# Designing a nanobody against a Bacillaceae helix-turn-helix transcriptional regulator

The target is a helix-turn-helix transcriptional regulator from Bacillaceae: MKAENILGTRLKKLRGEKGFSQKEFGAIFGLTNFQISRYEKGTANPDPDLITKFADYFEVTTDYLLGRVDERDSYISIAFEDGGKEPLSEDEKEHLEEMLKNFRETKKRWLKARGLTEDDL

The starting nanobody, numbered sequentially rather than by an antibody scheme: QVQLVESGGGVVQAGGSLRLSCAASGSTSNIVSMAWYRQAPGNVRRLVAAINNETGAPNYEDSVRGRFTISRDNAENTVSLQMNSLKPEDTAIYYCNVHVWDPVRRRLLESWGQGTQVTVSS

A model of the two together, with the target as the first chain:
């Protein structure tokens, strides 16, 4: 069992799901395949900024990459008056996705009516 | 928003050379990497070479290592691909690619050029 190299294992899995070679994945971030290989094997660690960019790229949390949680889904929390956090349920995620879709359609129509594009914002 | 303009493609005989150039314009202040990809007919787009925008360190696909050289002009945000000892299997549409960090949206944005045809006749 190799629980000690959770970051590298999860990076390799996420890269493989995208169909990237280590060279192709590294190219996105200006890294060599040697650097990516070391991160995946656990013989080197990415710095915190890079870990955050990997998480953002794969749309997972840094907690997932670092092994603090086992679920890879994007962590969305709602702040409560007492300072607590609560993750979204599956039905809440679906609702927010639909709301975002509707907002994007409305924004597109608003921009088109004014002769603007996303690039003008 | 980054616009990319490729140039330098064409027809050349095997063993010949071509130099591709790609100029990036627009919101170029946070470019992370610049790269060349190629796509032969009926195949997927594949990495050829990439360059780290901060350090200038290059990275090459094994099949082109020693024959192709990627370089950049720091002042112009221009990346070039010198292709020597060209082979018929190098025939493809070559695409310029950049990744730009958007610190506001915390996203890595990707941009592609329109592509330039390289044809190597035997």
């Amino acid at each position: 069992m190799k629980a000690e190299n959770i970051l590298g294992t999860r990076l390799k899995k996420l890269r493989g799901e995208k169909g990237f070679s280590q060279k192709e994945f590294g190219a996105i971030f200006g890294l060599t395949n040697f650097q990516i290989s070391r991160y995946e094997k656990g013989t080197a660690n990415p710095d915190p900024d890079l870990i955050t960019k990997f998480a953002d790229y794969f749309e997972v949390t840094t907690d997932y990459l670092l092994g603090r949680v086992d679920e890879r889904d994007s962590y969305i929390s709602i702040a409560f008056e007492d300072g607590g956090k609560e993750p979204l349920s599956e039905d809440e995620k679906e609702h927010l996705e639909e709301m975002l879709k509707n907002f994007r359609e409305t924004k597109k129509r608003w921009l088109k009516a004014r002769g603007l594009t996303e690039d003008d914002l | 928003q980054v616009q990319l303009v490729e140039s330098g493609g064409g027809v050349v005989q095997a063993g010949g050379s071509l130099r591709l150039s790609c100029a990036a314009s627009g919101s170029t202040s946070n470019i992370v990497s610049m790269a060349w990809y190629r796509q032969a007919p009926g195949n997927v787009r594949r990495l050829v070479a990439a360059i780290n925008n901060e350090t200038g360190a290059p990275n090459y696909e094994d099949s082109v290592r020693g024959r192709f050289t990627i370089s950049r002009d720091n002042a112009e945000n221009t990346v070039s691909l010198q292709m020597n000892s060209l082979k018929p299997e190098d025939t493809a549409i070559y695409y310029c690619n950049v990744h730009v960090w958007d610190p506001v949206r915390r996203r890595l944005l990707e941009s592609w050029g329109q592509g330039t045809q390289v044809t190597v006749s035997s």

All structures and binding outcomes here are computed predictions, not measurements.

Design 1. The model's output for Asn52Tyr, in the binder's CDR2 loop, is essentially unaltered binding. Asn52 rests against target Gly30 and hydrogen-bonds to its backbone. With tyrosine the nanobody docks differently, and the new side chain lies against target His95, Glu98 and Asn102, with a hydrogen bond to His95. New contacts need not mean progress when they replace old ones, and the starting design is kept.

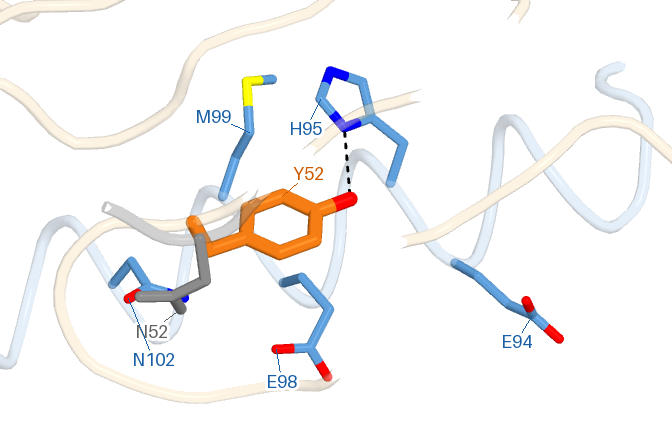
Asn52Tyr, with the old binder laid onto the new pose, the old side chain in gray, the new one in orange, and target His95, Glu98 and Asn102 in blue. The close-ups each come from a single predicted structure, whose polar contacts are dashed; the text follows the consensus of the predictions, so the two can differ.

Design 2. For the Ser33His variant, in CDR1, predicted affinity falls relative to the starting design. Ser33 hydrogen-bonds to the backbone of target Ala27 and Ile28, near the end of a helix. The histidine variant cannot be placed reliably, perhaps because a ring does not fit where the small hydroxyl sits.

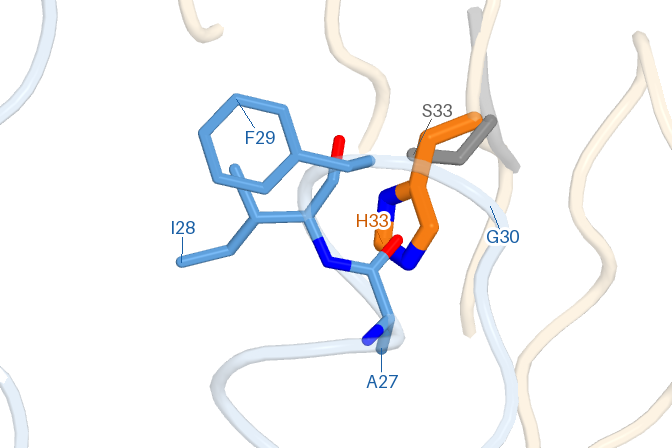
Ser33His laid onto the earlier pose, beside target Ala27, Ile28, Phe29 and Gly30.

Design 3. The Asn52Asp variant shows reduced binding in the prediction. Aspartate keeps the shape of asparagine but trades its hydrogen-bond donor for a negative charge. That may suit the backbone of target Gly30 poorly, although no dependable complex emerges to confirm it.

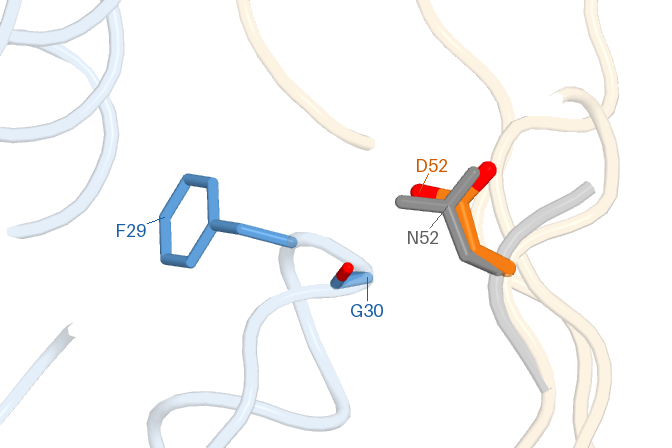
Asn52Asp superimposed on the earlier pose, near target Phe29 and Gly30.

Design 4. When Ser33Glu is introduced into the best design so far, modeled binding weakens. The nanobody's placement also becomes uncertain. Glutamate is longer than serine and cannot donate hydrogen bonds to the backbone of target Ala27 and Ile28, so both size and charge may count against it.

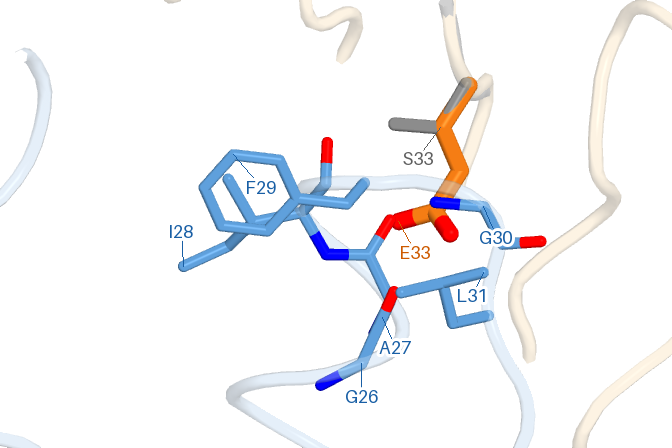
Ser33Glu on the earlier pose, with the target stretch from Gly26 to Leu31.

Design 5. For Arg107Gln, in CDR3, the model returns about the same binding. Neither side chain keeps a lasting contact with the target, which probably explains why removing the positive charge matters so little. The binder keeps Arg107.

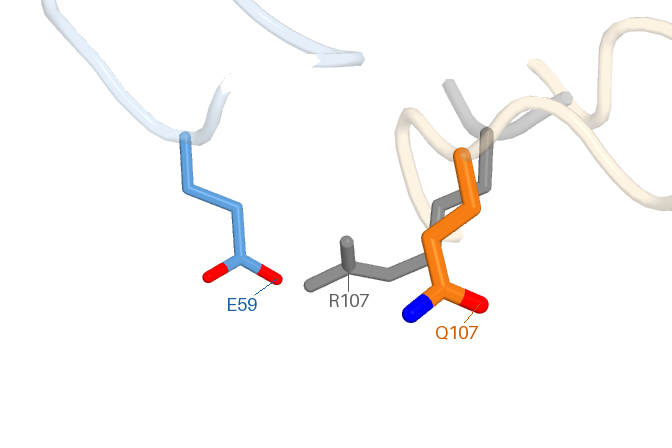
Arg107Gln, shown with target Glu59.

Design 6. With Val32Thr, in CDR1, predicted affinity drops below that of the best design so far. Val32 lies against the ring of target Phe29, whereas the variant has no convincing docked position. Threonine is similar in shape but swaps a methyl for a hydroxyl, which suggests that this contact prefers a nonpolar surface.

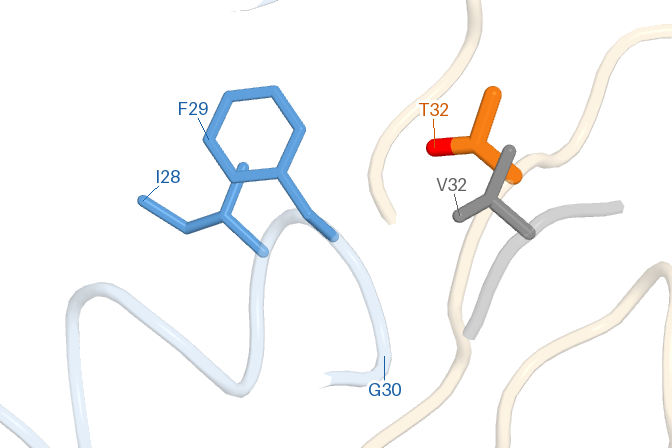
Val32Thr beside target Ile28, Phe29 and Gly30.

Design 7. The Ala50Phe variant, in CDR2, shows roughly unchanged predicted binding. Alanine touches target Ala27, and the larger ring also reaches Gly30 and Leu31. Meanwhile target Lys23 loses its hydrogen bond to the backbone of binder Tyr60 and its salt bridge with binder Asp62. Gains and losses appear to cancel, and the replacement is not kept.

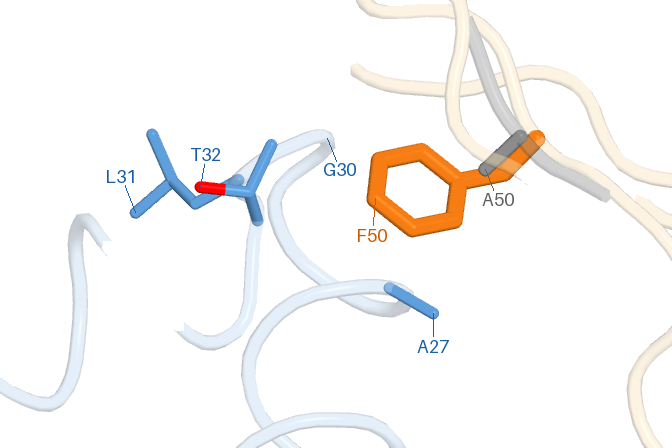
Ala50Phe with target Ala27, Gly30, Leu31 and Thr32.

Design 8. When Asn59Ser is introduced into CDR2, computed binding improves. Asparagine only grazes target Lys23, Leu31, Thr32 and Asn33, and serine just brushes Thr32. These faint contacts do not explain the gain, though a shorter polar side chain may be easier to accommodate at the edge of the interface. Ser59 is carried forward.

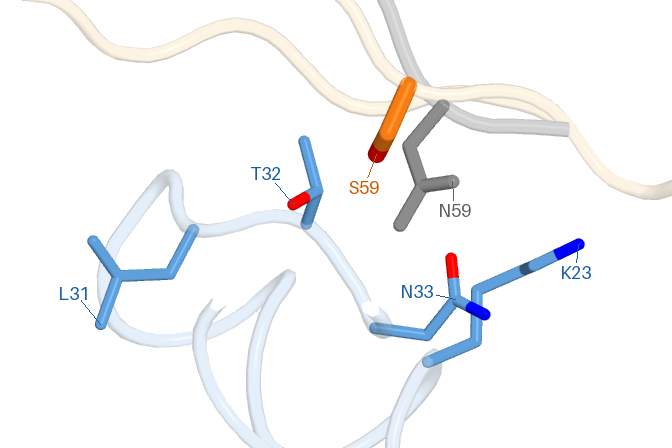
Asn59Ser with target Lys23, Leu31, Thr32 and Asn33.

Design 9. The model's output for Ser33Asp, added to the Ser59 design, is greatly impaired binding. Serine's hydrogen bonds to target Ala27 and Ile28 give way to an ill-defined complex. Aspartate is shorter than glutamate, yet it would still bring negative charge toward backbone carbonyls at the end of a helix, a likely source of repulsion.

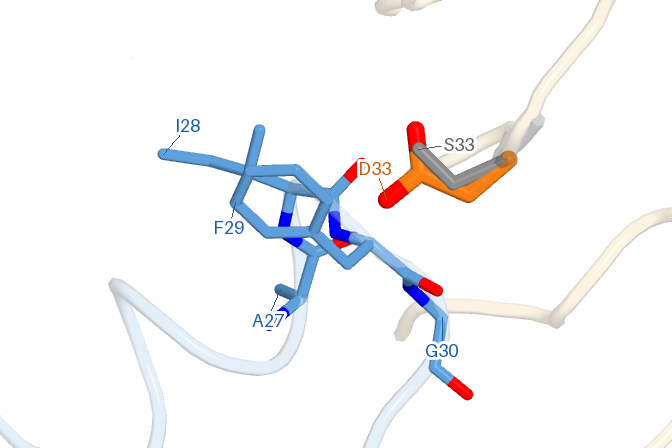
Ser33Asp overlaid on the earlier pose, next to target Ala27 through Gly30.

Design 10. For the Leu108Trp variant, in CDR3, predicted affinity rises sharply over the best design so far. Leucine contacts only target Phe29. Tryptophan keeps that contact, extends across target Lys53, Asp56 and Tyr57, and hydrogen-bonds to the backbone of Lys53. The broad indole, with its NH donor, seems well suited to bridging these two helical segments. The nanobody also shifts, and its framework Arg46 gains a salt bridge with target Glu24. Trp108 is carried forward with Ser59.

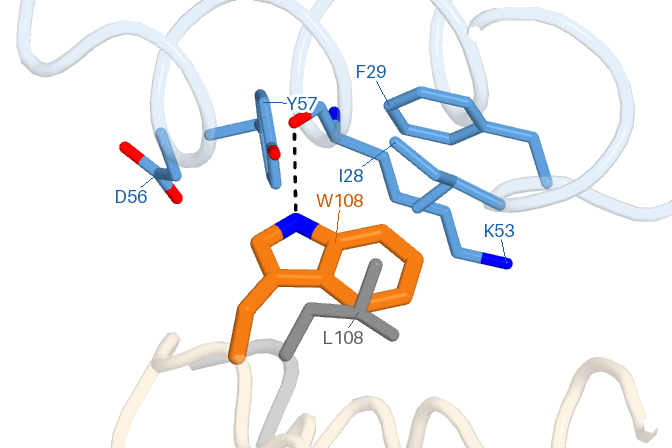
Leu108Trp, with the old binder laid onto the new pose, among target Phe29, Lys53, Asp56 and Tyr57.

Design 11. The His99Trp variant, also in CDR3, shows much weaker modeled binding. His99 sits against target Ile28, and with tryptophan the model finds no trustworthy arrangement. The side chain that suits position 108 is plausibly too large here.

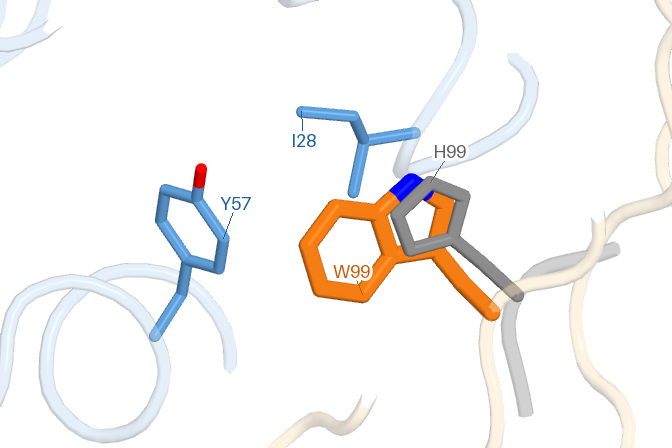
His99Trp beside target Ile28 and Tyr57.

Design 12. When Ser33Leu enters the best design so far, predicted binding is weakened. Leucine touches target Ala27 and Ile28 but cannot make serine's hydrogen bonds. The nanobody shifts, gaining hydrogen bonds from its Tyr37 to target Glu24 and from its Asn52 to the backbone of target Ala27. However, binder Arg46 loses its salt bridge and Trp108 leaves target Phe29. Making room for leucine apparently costs more than it returns.

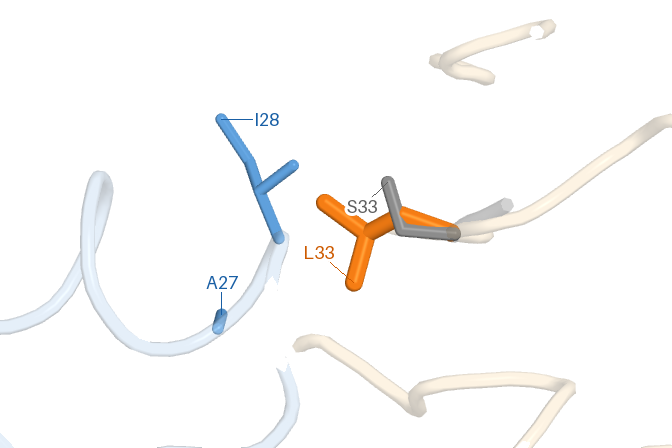
Ser33Leu, with the old binder laid onto the new pose, beside target Ala27 and Ile28.

Design 13. For His99Tyr, the model reports severely impaired binding. As with tryptophan, no reliable complex forms to show what replaces histidine's contact with target Ile28. Both larger aromatics fare badly, pointing to limited room or a need for histidine's particular hydrogen bonding.

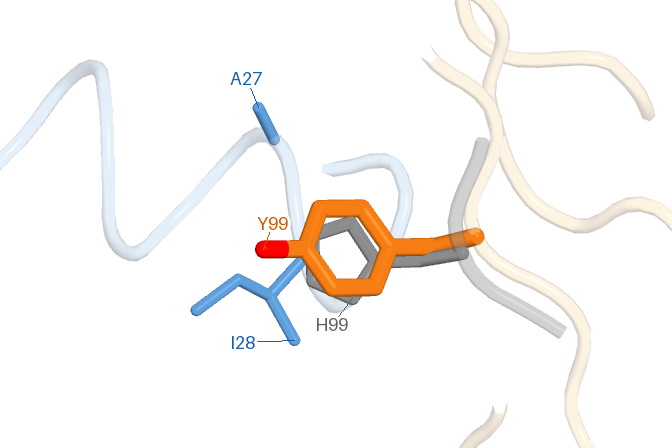
His99Tyr near target Ala27 and Ile28.

Design 14. With Ser33Arg, expected affinity falls far below that of the best design so far. The variant has no well-defined position, whereas serine bonds to the backbone of target Ala27 and Ile28. Positive, negative, aromatic and aliphatic replacements have now all lost ground here. Each is bulkier than serine and lacks its hydroxyl, so charge alone is unlikely to be the cause.

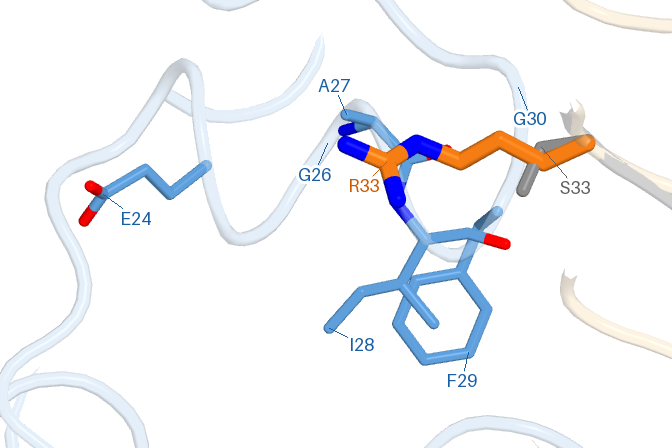
Ser33Arg placed on the earlier pose, with target Glu24 and Gly26 through Gly30.

Design 15. The Ala50Gly variant shows improved binding in the model. Glycine gives up alanine's contact with target Ala27, but elsewhere in CDR2, Asn52 now meets target Phe29 and Glu54 forms a salt bridge with target Lys53. Because phenylalanine is tolerated at position 50, simple crowding is a poor explanation. Glycine may instead let the loop settle more favorably. Gly50 joins Ser59 and Trp108.

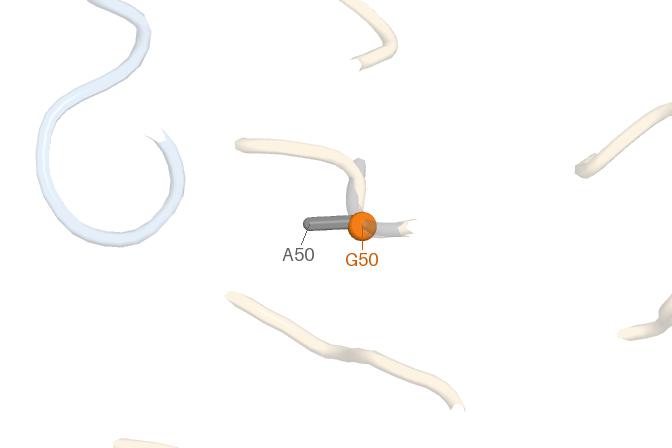
Ala50Gly, with the old binder laid onto the new pose and no target residue close enough to be drawn.

Design 16. When Glu54Gln is introduced into this design, computed binding weakens. The neutral amide loses the salt bridge with target Lys53 and finds no steady partner. As the nanobody shifts, its Val32 meets target Phe29, and its Ser33 trades packing against target Ile28 for hydrogen bonds to the Ala27 and Ile28 backbone. Target Glu24 loses its contact with binder Tyr37 and its salt bridge with Arg46. Since glutamine and glutamate are close in size, charge is probably what matters.

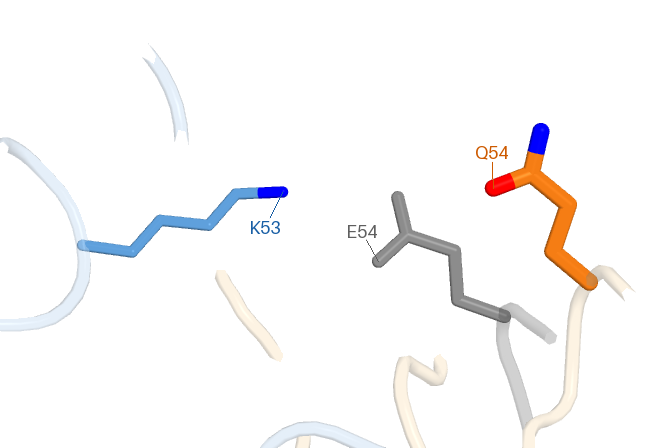
Glu54Gln, shown with target Lys53.

Design 17. The model's output for Thr55Asn, in CDR2, is about the same binding as the best design so far. Threonine only skims target Phe29 and Gly30, while asparagine hydrogen-bonds to the Gly30 backbone. That bond may merely replace one made with water, and the binder keeps Thr55.

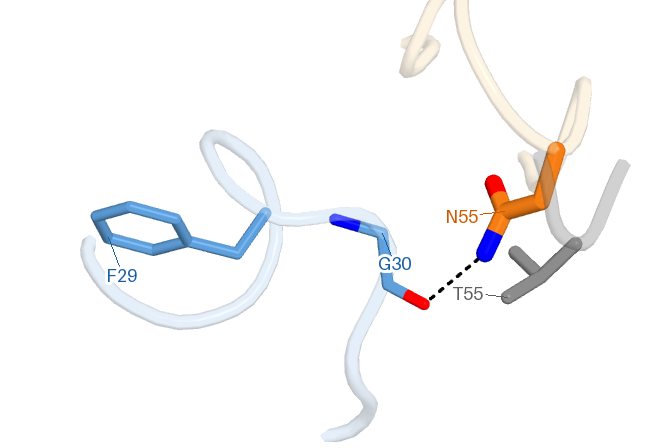
Thr55Asn beside target Phe29 and Gly30.

The best design overall carries Ala50Gly, Asn59Ser and Leu108Trp, and is predicted to bind far better than the start: QVQLVESGGGVVQAGGSLRLSCAASGSTSNIVSMAWYRQAPGNVRRLVAGINNETGAPSYEDSVRGRFTISRDNAENTVSLQMNSLKPEDTAIYYCNVHVWDPVRRRWLESWGQGTQVTVSS

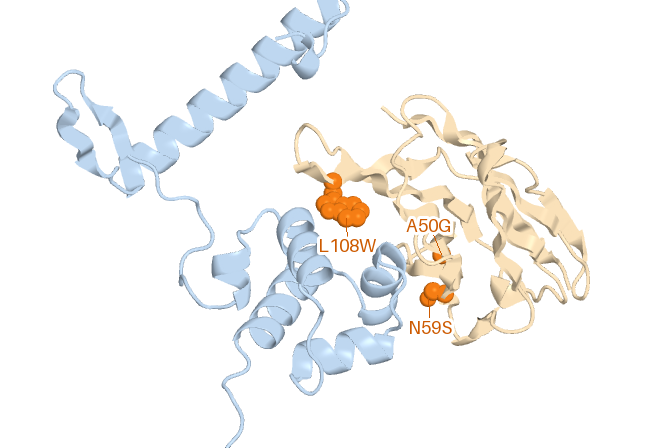
The whole final complex, with the target in pale blue, the binder in pale orange and the side chains that differ from the start as orange spheres.

The predictions favor a binder that covers target Ile28, Phe29, Asp56 and Tyr57 with CDR3 rings. In the final model, Trp108 spans this patch, Trp101 lies against Asp56, and His99 touches Ile28 and hydrogen-bonds to Tyr57. Nearby, compact side chains are preferred: binder Ser33 fits against target Ile28, and neutral Asn52 hydrogen-bonds to that residue's backbone. Glycine at binder position 50 and serine at 59 are favored despite making little direct contact.

Around this center, the models favor complementary charges, pairing binder Glu54 with target Lys53, binder Arg46 with target Glu24, and binder Asp62 with target Lys23. They argue against bulkier or charged residues at binder position 33, larger aromatics at 99, threonine at 32, aspartate at 52 and loss of the negative charge at 54.